This site on a LuxR C-terminal-related transcriptional regulator from Dyadobacter posed a problem of mixed chemistry. Its helices and loops set aromatic and aliphatic side chains among charged ones, so a binder had to balance burying nonpolar surface against the cost of stripping water from polar groups.

The target sequence, possibly a single domain of the protein: MPDFTESEENASLSDSPVTELTFREWEVLLLISEDRGNKDIAVITSLKIESIRSMRNRIGDKLMLKGHNTLAQFARQHRRALRQLFQVLFLPRRCQ

The starting binder, a nanobody of 125 residues: QVQLQESGGGLVQAGGSLRLSCAASGRIDGSYIMGWFRKAPGKEREFVAAIYWGIGEAYYADSVKGRFAFSRDNAKNTVYLQMNSLKPEDTAVYYCVAGKSDGPMSISESDYDYWGQGTQVTVSS

Predicted complex (target, then binder):
């Protein structure tokens, strides 16, 4: 397998459908990347477990991730890059 | 309905540290951003820091970045602002704030619907 640098990984993610996720889907994705289970995510977000399962399915569909645990594997694998992209998308710009 | 109560303010020497706490009453969920604003004498109220309640991602005003650390404790329904390397210009009344957001974090005070009573921080030279 080719080696990936952080820069190449970030460029790949910026071209991926993660930029099309809603804020709520991003929240769930980041919590999954921290190895949180559905019960923990439901408590943190104050959503029903059924809603978390539905959101995971939608995120998986949008990211074209199929199969058991592929979303969790993706989120964990890209944890740092996903967090950095979230900051670009949702935190205030450092504006002079 | 959310009610916020600050604690931890006080008098400290320059270079010292304080930890502010803000306990929320009522249900806080991932749709909330918690934050701190401060009002110094003769100055307008200014943004200090904010944190997404759900994911714990924090943002800081440039004037405090690297010196202040914002965190939350979901079990206690409480947020903390650890203030290190304090300077006389940090002297202000600090207000805990909360607002709902389904997107980008705001630094505008008008986007925060809930405000605490404020706690005084005084940093002597």
């Amino acid at each position: 397998m080719p080696d990936f640098t952080e820069s190449e990984e970030n460029a790949s993610l910026s071209d991926s459908p993660v930029t099309e996720l809603t804020f709520r889907e991003w929240e769930v994705l980041l919590l999954i990347s921290e190895d949180r289970g559905n019960k923990d995510i439901a408590v943190i977000t104050s959503l029903k477990i059924e809603s978390i399962r539905s959101m995971r399915n939608r995120i998986g569909d949008k990211l074209m991730l199929k199969g058991h645990n592929t979303l969790a594997q993706f989120a964990r694998q890209h944890r740092r890059a996903l967090r950095q992209l979230f900051q670009v998308l949702f935190l205030p710009r450092r504006c002079q | 309905q959310v009610q916020l109560q600050e604690s931890g303010g006080g008098l400290v020497q320059a270079g010292g540290s304080l930890r502010l706490s803000c306990a929320a009453s009522g249900r806080i969920d991932g749709s909330y951003i918690m934050g701190w604003f401060r009002k110094a004498p003769g100055k307008e109220r200014e943004f200090v820091a904010a944190i997404y309640w759900g994911i714990g991602e924090a943002y800081y005003a440039d004037s405090v970045k690297g010196r202040f650390a914002f965190s939350r404790d979901n079990a206690k329904n409480t947020v903390y602002l650890q203030m290190n390397s304090l300077k006389p210009e940090d002297t202000a009344v600090y207000y805990c704030v909360a607002g709902k957001s389904d997107g980008p974090m705001s630094i505008s005070e008008s986007d925060y619907d809930y405000w605490g009573q404020g706690t005084q921080v005084t940093v002597s030279s």

All structures and effects described here came from computation, and none was measured in an experiment. Numbering runs sequentially along each chain and follows no antibody scheme. Residues belong to the binder unless identified as the target's. The starting design served as the first lead.

## Variant 1: CDR1 and CDR3

R27K/G30A/G103Q changed an arginine and two glycines. In CDR1, R27 had no stable contact and G30 made a main-chain hydrogen bond with target I44. In CDR3, G103 grazed target F23 and F90. Predicted affinity decreased. A30 kept the bond and reached target T45, K27 brushed target S46, and Q103 found no lasting partner. Losing a flexible glycine may have strained either loop.

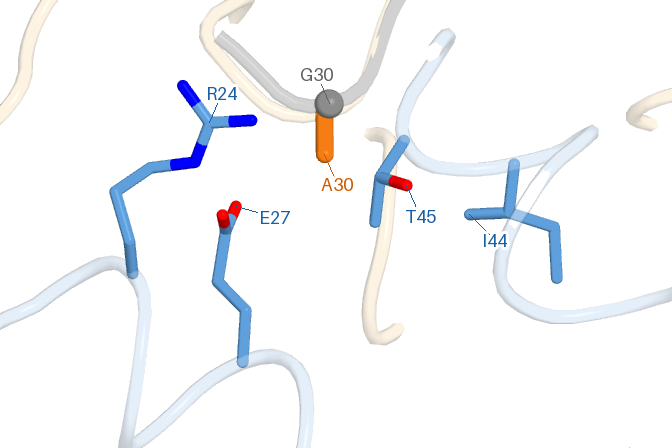
G30A near target R24, E27, I44 and T45, with the old side chain gray, the new one orange and target residues blue. The close-ups each come from a single predicted structure, whose polar contacts are dashed; the text goes by what most predictions agree on, which may be fewer bonds.

## Variant 2: position 27

R27K alone exchanged the unengaged arginine for another cation. Predicted affinity was essentially unchanged, and the edit was not kept. The lysine only skimmed target S46, which suggested that the earlier loss involved one or both glycine edits.

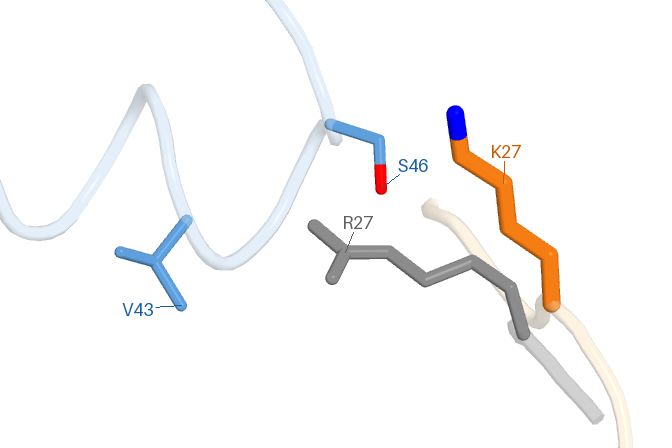
R27K beside target V43 and S46.

## Variant 3: positions 33 and 104

I33E/P104R put charges in place of CDR1's I33, which had no regular target contact, and CDR3's P104, which rested against target F90. The predicted effect was strongly negative, and no binding geometry could be assigned with confidence. I33 may have supported the nanobody's own structure, but the two edits could not be separated.

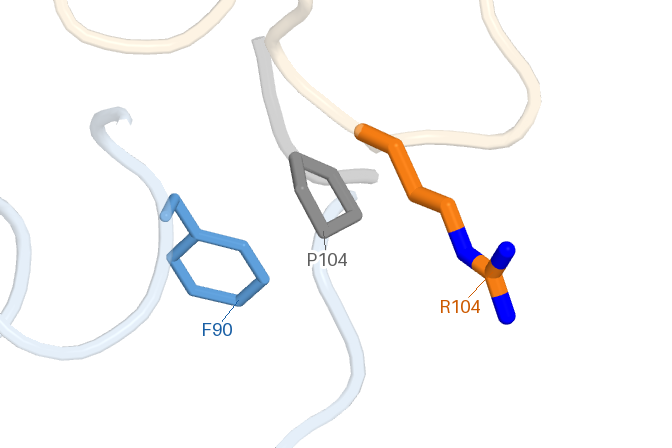
P104R near target F90, with the variant laid onto the earlier design's pose.

## Variant 4: positions 29 and 105

D29N/M105Y altered a CDR1 aspartate touching target S46 and a CDR3 methionine that lay against target L91 and P92, its backbone hydrogen-bonded to that of target F90. This was a poorer predicted binder. Both new residues retained those contacts, but E57 lost its packing against target Q87 and L91, and Y59 left target P92. The bulkier ring may have displaced its neighbors.

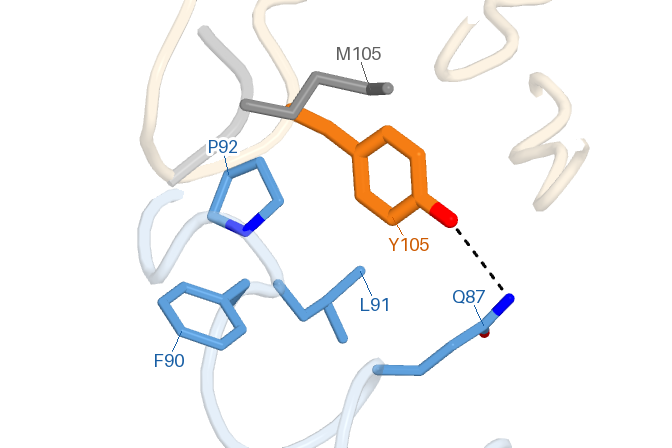
M105Y among target Q87, F90, L91 and P92.

## Variant 5: within CDR3

S101N/I107A enlarged a serine at the edge of target F23 and shortened an isoleucine resting on target P92. The pair was computed to be unfavorable. N101 gained packing against target F23 and a hydrogen bond to target E27, but A107 disengaged, I55 lost target L30, and E57 lost target L91. The lost nonpolar contact probably outweighed the gains.

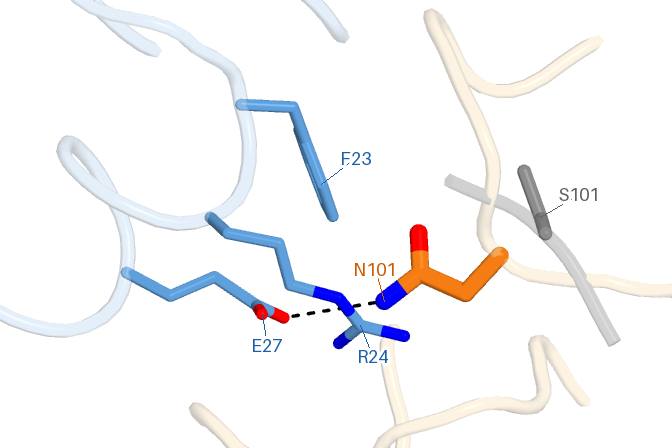
S101N with target F23, R24 and E27.

## Variant 6: CDR1 and CDR2

D29N/I55V/E57I removed two negative charges and trimmed an isoleucine. D29 had touched target S46, and in CDR2, I55 had met target E27, L30, L31 and F86. E57 had formed a salt bridge with target R83, hydrogen-bonded to target Q87, and lain along target F86, Q87 and L91. Predicted affinity increased greatly, and this variant became the current lead.

N29 still touched target S46, V55 gave up only target L31, and I57 settled against target R83, F86 and Q87. Arginine and glutamine have hydrocarbon stems, which together with a phenyl ring can offer a largely nonpolar surface. Isoleucine plausibly covered it without the cost of dehydrating a carboxylate, although no single edit could be credited.

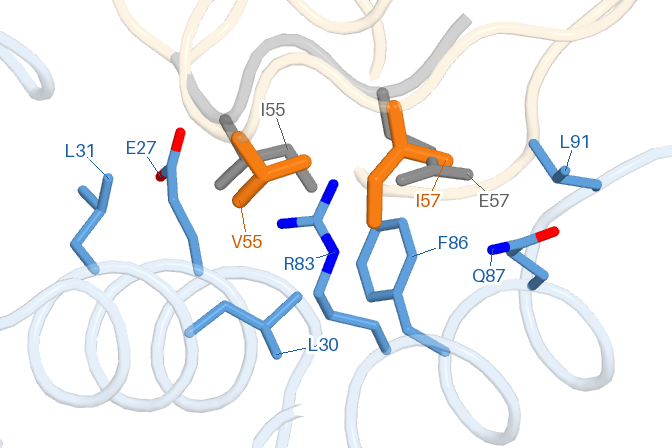
I55V/E57I against target E27, L30, L31, R83, F86, Q87 and L91.

## Variant 7: all three loops

N29T/V55A/M105I changed the residue beside target S46, the valine on target E27, L30 and F86, and the methionine bonded to target F90's backbone. It was predicted to destabilize the complex severely. T29 made only glancing contacts, A55 retained just target F86, and I105 stayed on target L91 and P92 but lost the backbone bond. New framework contacts, R72 with target E34 and N74 with target I44, did not compensate. Alanine was probably too small, and isoleucine's branching may have disturbed the main chain.

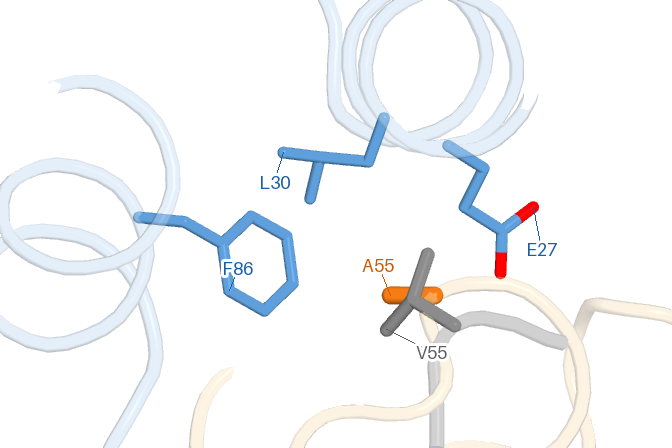
V55A facing target E27, L30 and F86.

## Variant 8: position 30

G30R added a long side chain where glycine had bonded to the backbone of target I44. The predicted effect was neutral, and the current lead stood. R30 leaned on target I44 without the hydrogen bond, and P104 engaged target F90 more fully, so added packing may have offset the missing bond.

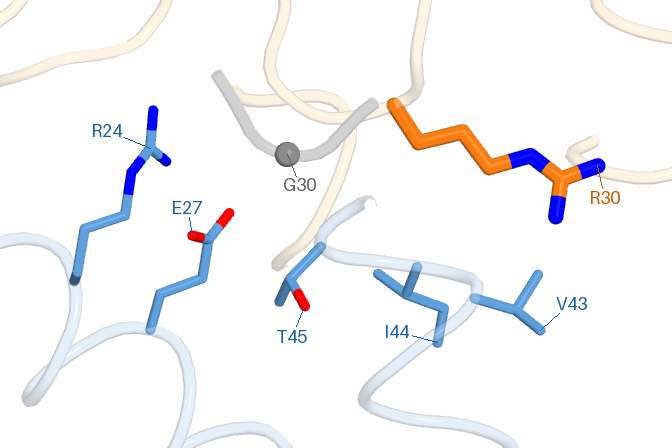
G30R near target R24, E27, V43, I44 and T45.

## Variant 9: positions 30, 52 and 104

G30R/Y52E/P104Y combined that edit with two others. CDR2's Y52 had nestled among target F23, F86 and L91 and hydrogen-bonded to the backbone of target F90, a residue that P104 only grazed in the current lead. Predicted affinity fell sharply, and no reliable pose emerged. Replacing an aromatic ring with a charge in nonpolar surroundings was a likely cause.

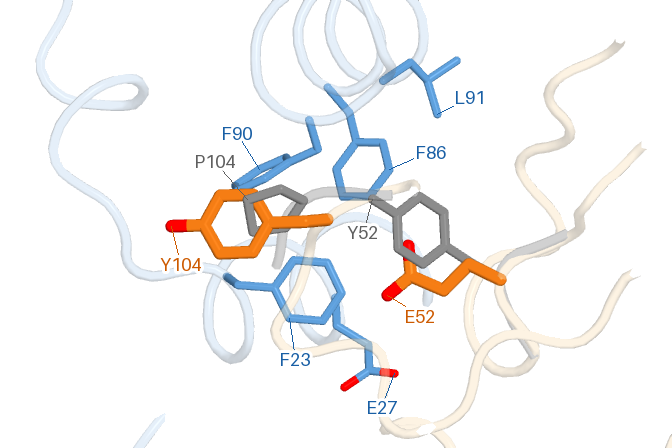
Y52E/P104Y laid onto the earlier design's pose, with target F23, E27, F86, F90 and L91.

## Variant 10: positions 30, 52 and 56

G30R/Y52H/G56D again altered the backbone-bonded glycine and the nestled tyrosine, along with CDR2's G56, which skirted target R83. The combination was computed to be highly unfavorable, and its placement was uncertain. Histidine may have been too small and polar to replace tyrosine, though D56 could also have distorted the loop.

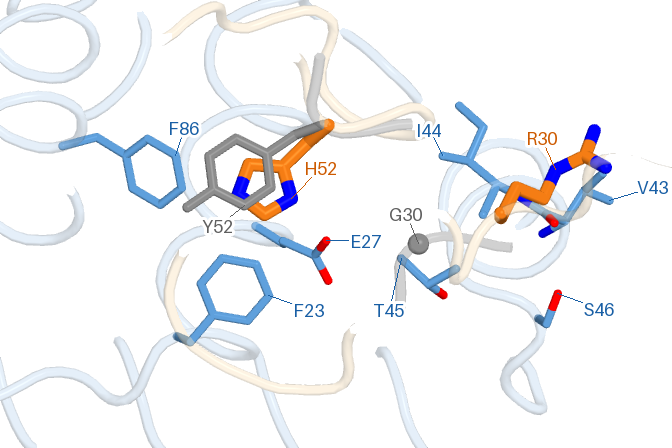
Y52H/G30R with target F23, E27, V43, I44, T45, S46 and F86.

## Variant 11: position 55

V55H placed an imidazole where valine met target E27, L30 and F86. Predicted affinity held about level, and valine was retained. H55 preserved those contacts and hydrogen-bonded to target E27 and, through its backbone, to target R83, while P104 closed on target F90. The new bonds may only have repaid the cost of burying a polar ring.

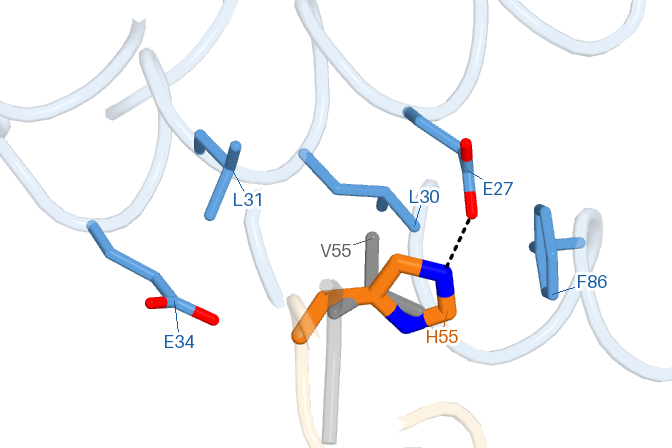
V55H among target E27, L30, L31, E34 and F86.

## Variant 12: CDR2 and CDR3

G54A/V55I/D102T enlarged that valine and the adjacent glycine, which lightly touched target E27, L31 and I44, and replaced a CDR3 aspartate bordering target F23. The result was a much poorer predicted binder. I55 traded target E27 for target L31, A54 made only light contacts, and T102 had no steady partner. Despite gains elsewhere, Y52 lost its bond to target F90, Y59 its contact with target P92, and framework D62 its salt bridge with target R94. Added bulk at adjacent positions may have shifted CDR2.

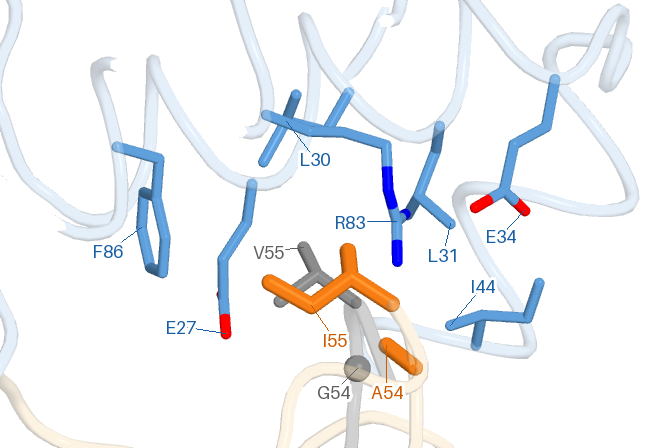
V55I/G54A with target E27, L30, L31, E34, I44, R83 and F86.

## Variant 13: positions 57 and 104

I57E/P104R restored glutamate where isoleucine covered target R83, F86 and Q87, and replaced the proline near target F90. The predicted effect was negative. E57 recovered its salt bridge with target R83 and its hydrogen bond to target Q87, while R104 had no persistent contact. This fitted the idea that nonpolar coverage at 57 was worth more than charge pairing.

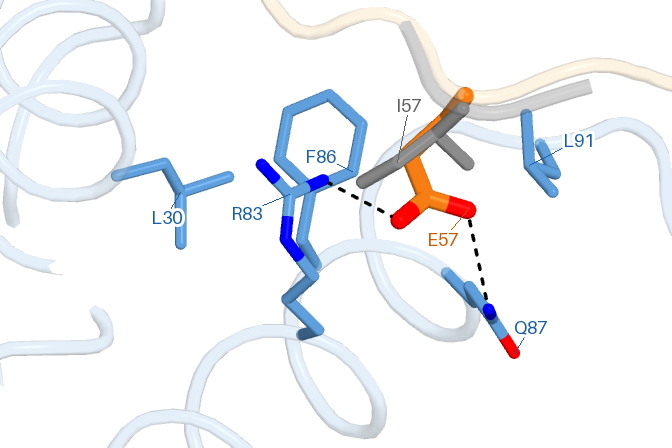
I57E beside target L30, R83, F86, Q87 and L91.

## Variant 14: position 31

S31G removed a CDR1 side chain that just reached target R24. It was computed to make little difference and was not carried forward. G31 brushed target R24 and E27, and N74 gained contact with target I44. The serine apparently contributed little in this lead.

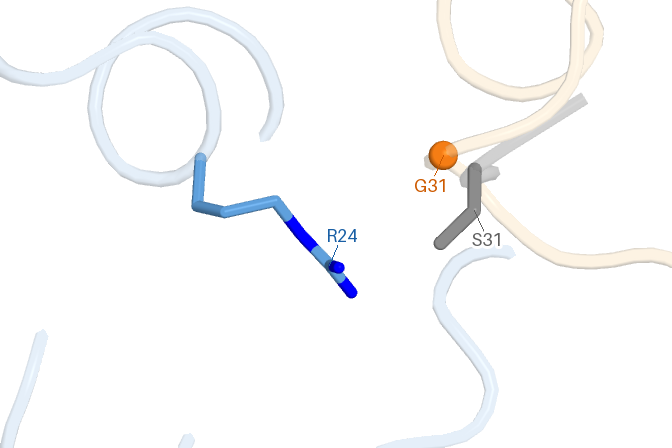
S31G next to target R24.

## Variant 15: positions 57 and 102

I57D/D102Y replaced the isoleucine on target R83, F86 and Q87 and the aspartate at the margin of target F23. Predicted affinity decreased steeply. D57 formed a salt bridge with target R83 and a hydrogen bond to target Q87, whereas Y102 engaged nothing consistently. An acid at 57 again accompanied a loss, perhaps because its bonds did not repay its dehydration.

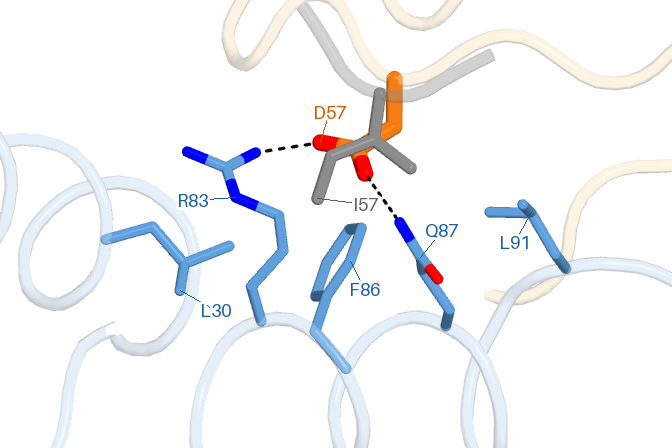
I57D facing target L30, R83, F86, Q87 and L91.

## Variant 16: two hydroxyl side chains

I57T/P104Y exchanged the same isoleucine and the proline that skimmed target F90. This was predicted to destabilize the complex greatly. Y104 lay against target F90, but T57 left target R83, F86 and Q87 and contacted only target L91. Threonine shared isoleucine's branching but probably lacked the size and nonpolar surface to cover that patch.

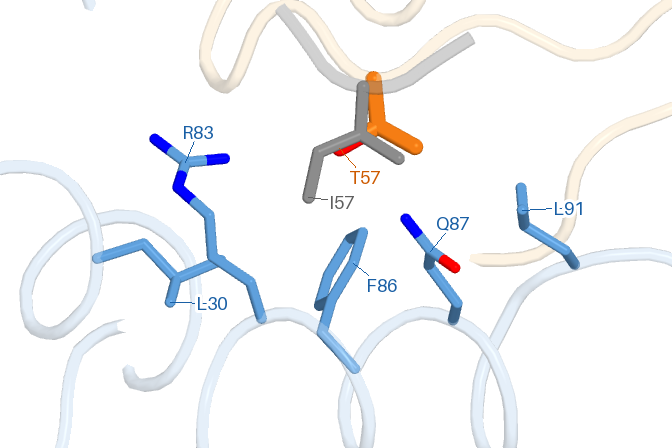
I57T with target L30, R83, F86, Q87 and L91.

## Variant 17: positions 29, 52 and 103

N29S/Y52R/G103R changed the asparagine on target S46, the tyrosine among target F23, F86 and L91, and the glycine near target F23 and F90. It was a far poorer predicted binder, with no trustworthy pose. Every replacement of Y52 had ended this way, which pointed to the tyrosine as an anchor, although it was never edited alone.

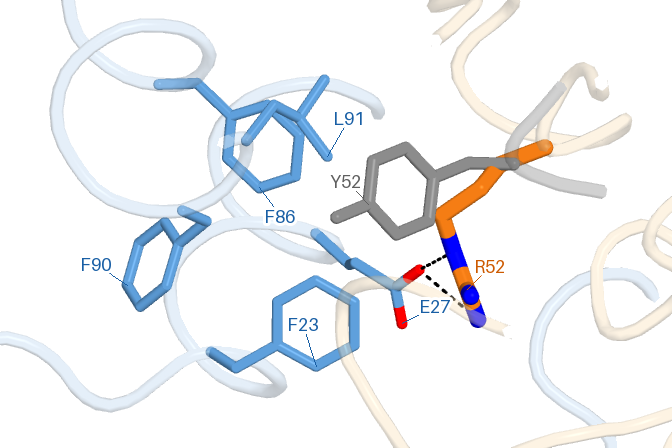
Y52R among target F23, E27, F86, F90 and L91.

## Variant 18: position 54

G54A by itself added a methyl group where glycine loosely bordered target E27, L31 and I44. The edit was computed to be favorable and entered the current lead. Alanine made the same light contacts, so these did not explain the gain; it may have stiffened the loop or filled a small gap. The loss in variant 12 therefore seemed to stem from V55I, D102T or their combination with A54.

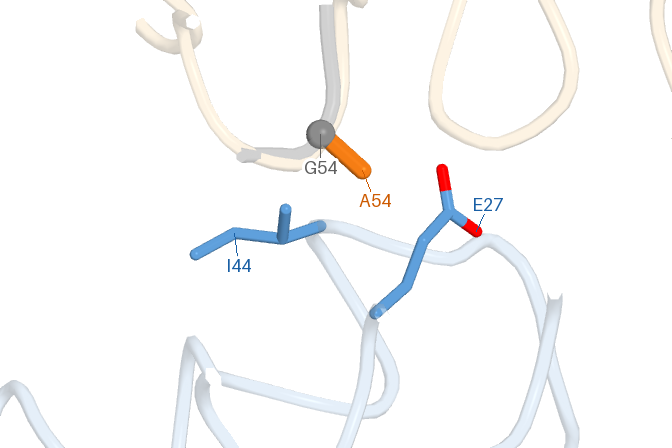
G54A near target E27 and I44.

## Variant 19: positions 101 and 104

S101T/P104R replaced a CDR3 serine, whose backbone by now hydrogen-bonded to target R24, and the proline grazing target F90. Predicted affinity increased, making this the current lead. T101 and R104 only brushed target F23 and F90, respectively. In CDR1, however, S31 gained packing against target F23 and hydrogen bonds to target R24 and E27, while G30 lost its bond with target I44.

The benefit was probably indirect, through a resettling of the loops, and could not be assigned to either edit. The earlier losses with P104R may thus have reflected its companion edits.

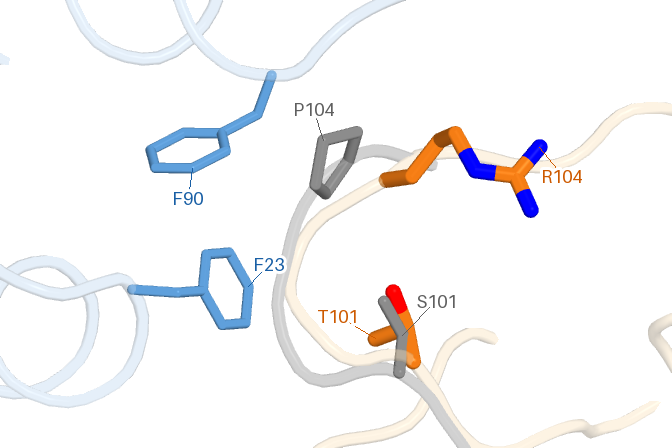
S101T/P104R beside target F23 and F90.

## The resulting design and the target's preferences

Variant 19 was the best design overall. It carried D29N/G54A/I55V/E57I/S101T/P104R, had a confidently modelled interface, and was a far better predicted binder than the start.

Its sequence: QVQLQESGGGLVQAGGSLRLSCAASGRINGSYIMGWFRKAPGKEREFVAAIYWAVGIAYYADSVKGRFAFSRDNAKNTVYLQMNSLKPEDTAVYYCVAGKTDGRMSISESDYDYWGQGTQVTVSS

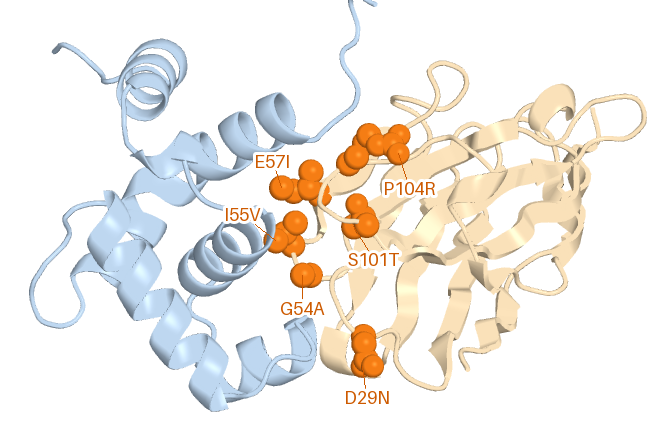
The whole final complex, with the target pale blue, the binder pale orange and side chains that differ from the start as orange spheres.

The predictions favored a largely nonpolar CDR2 gathered around target F86. Tyrosine at 52 supplied both a ring for target F23, F86 and L91 and a hydrogen bond to the backbone of target F90. Isoleucine at 57 covered target R83, F86 and Q87. Alanine was preferred to glycine at 54, and valine or histidine served about equally at 55.

Around this core, Y59 and M105 held target L91 and P92, and M105 paired with the backbone of target F90. Polar contacts completed the final interface: S31 with target R24 and E27, R27 with the backbone of target V43, N74 with target R36, and R72 with target E34, though R72 also lay near the like charge of target R36. T101 and R104 were favored as a pair despite little direct contact.

The predictions disfavored variants that replaced Y52, put an acid or threonine at 57, cut 55 to alanine, enlarged 54 and 55 together, or exchanged M105 for tyrosine or isoleucine, although all of this evidence came from combined edits. On the whole they favored preserving close nonpolar packing and the bonds to target F90's backbone over adding salt bridges or hydrogen bonds at their expense.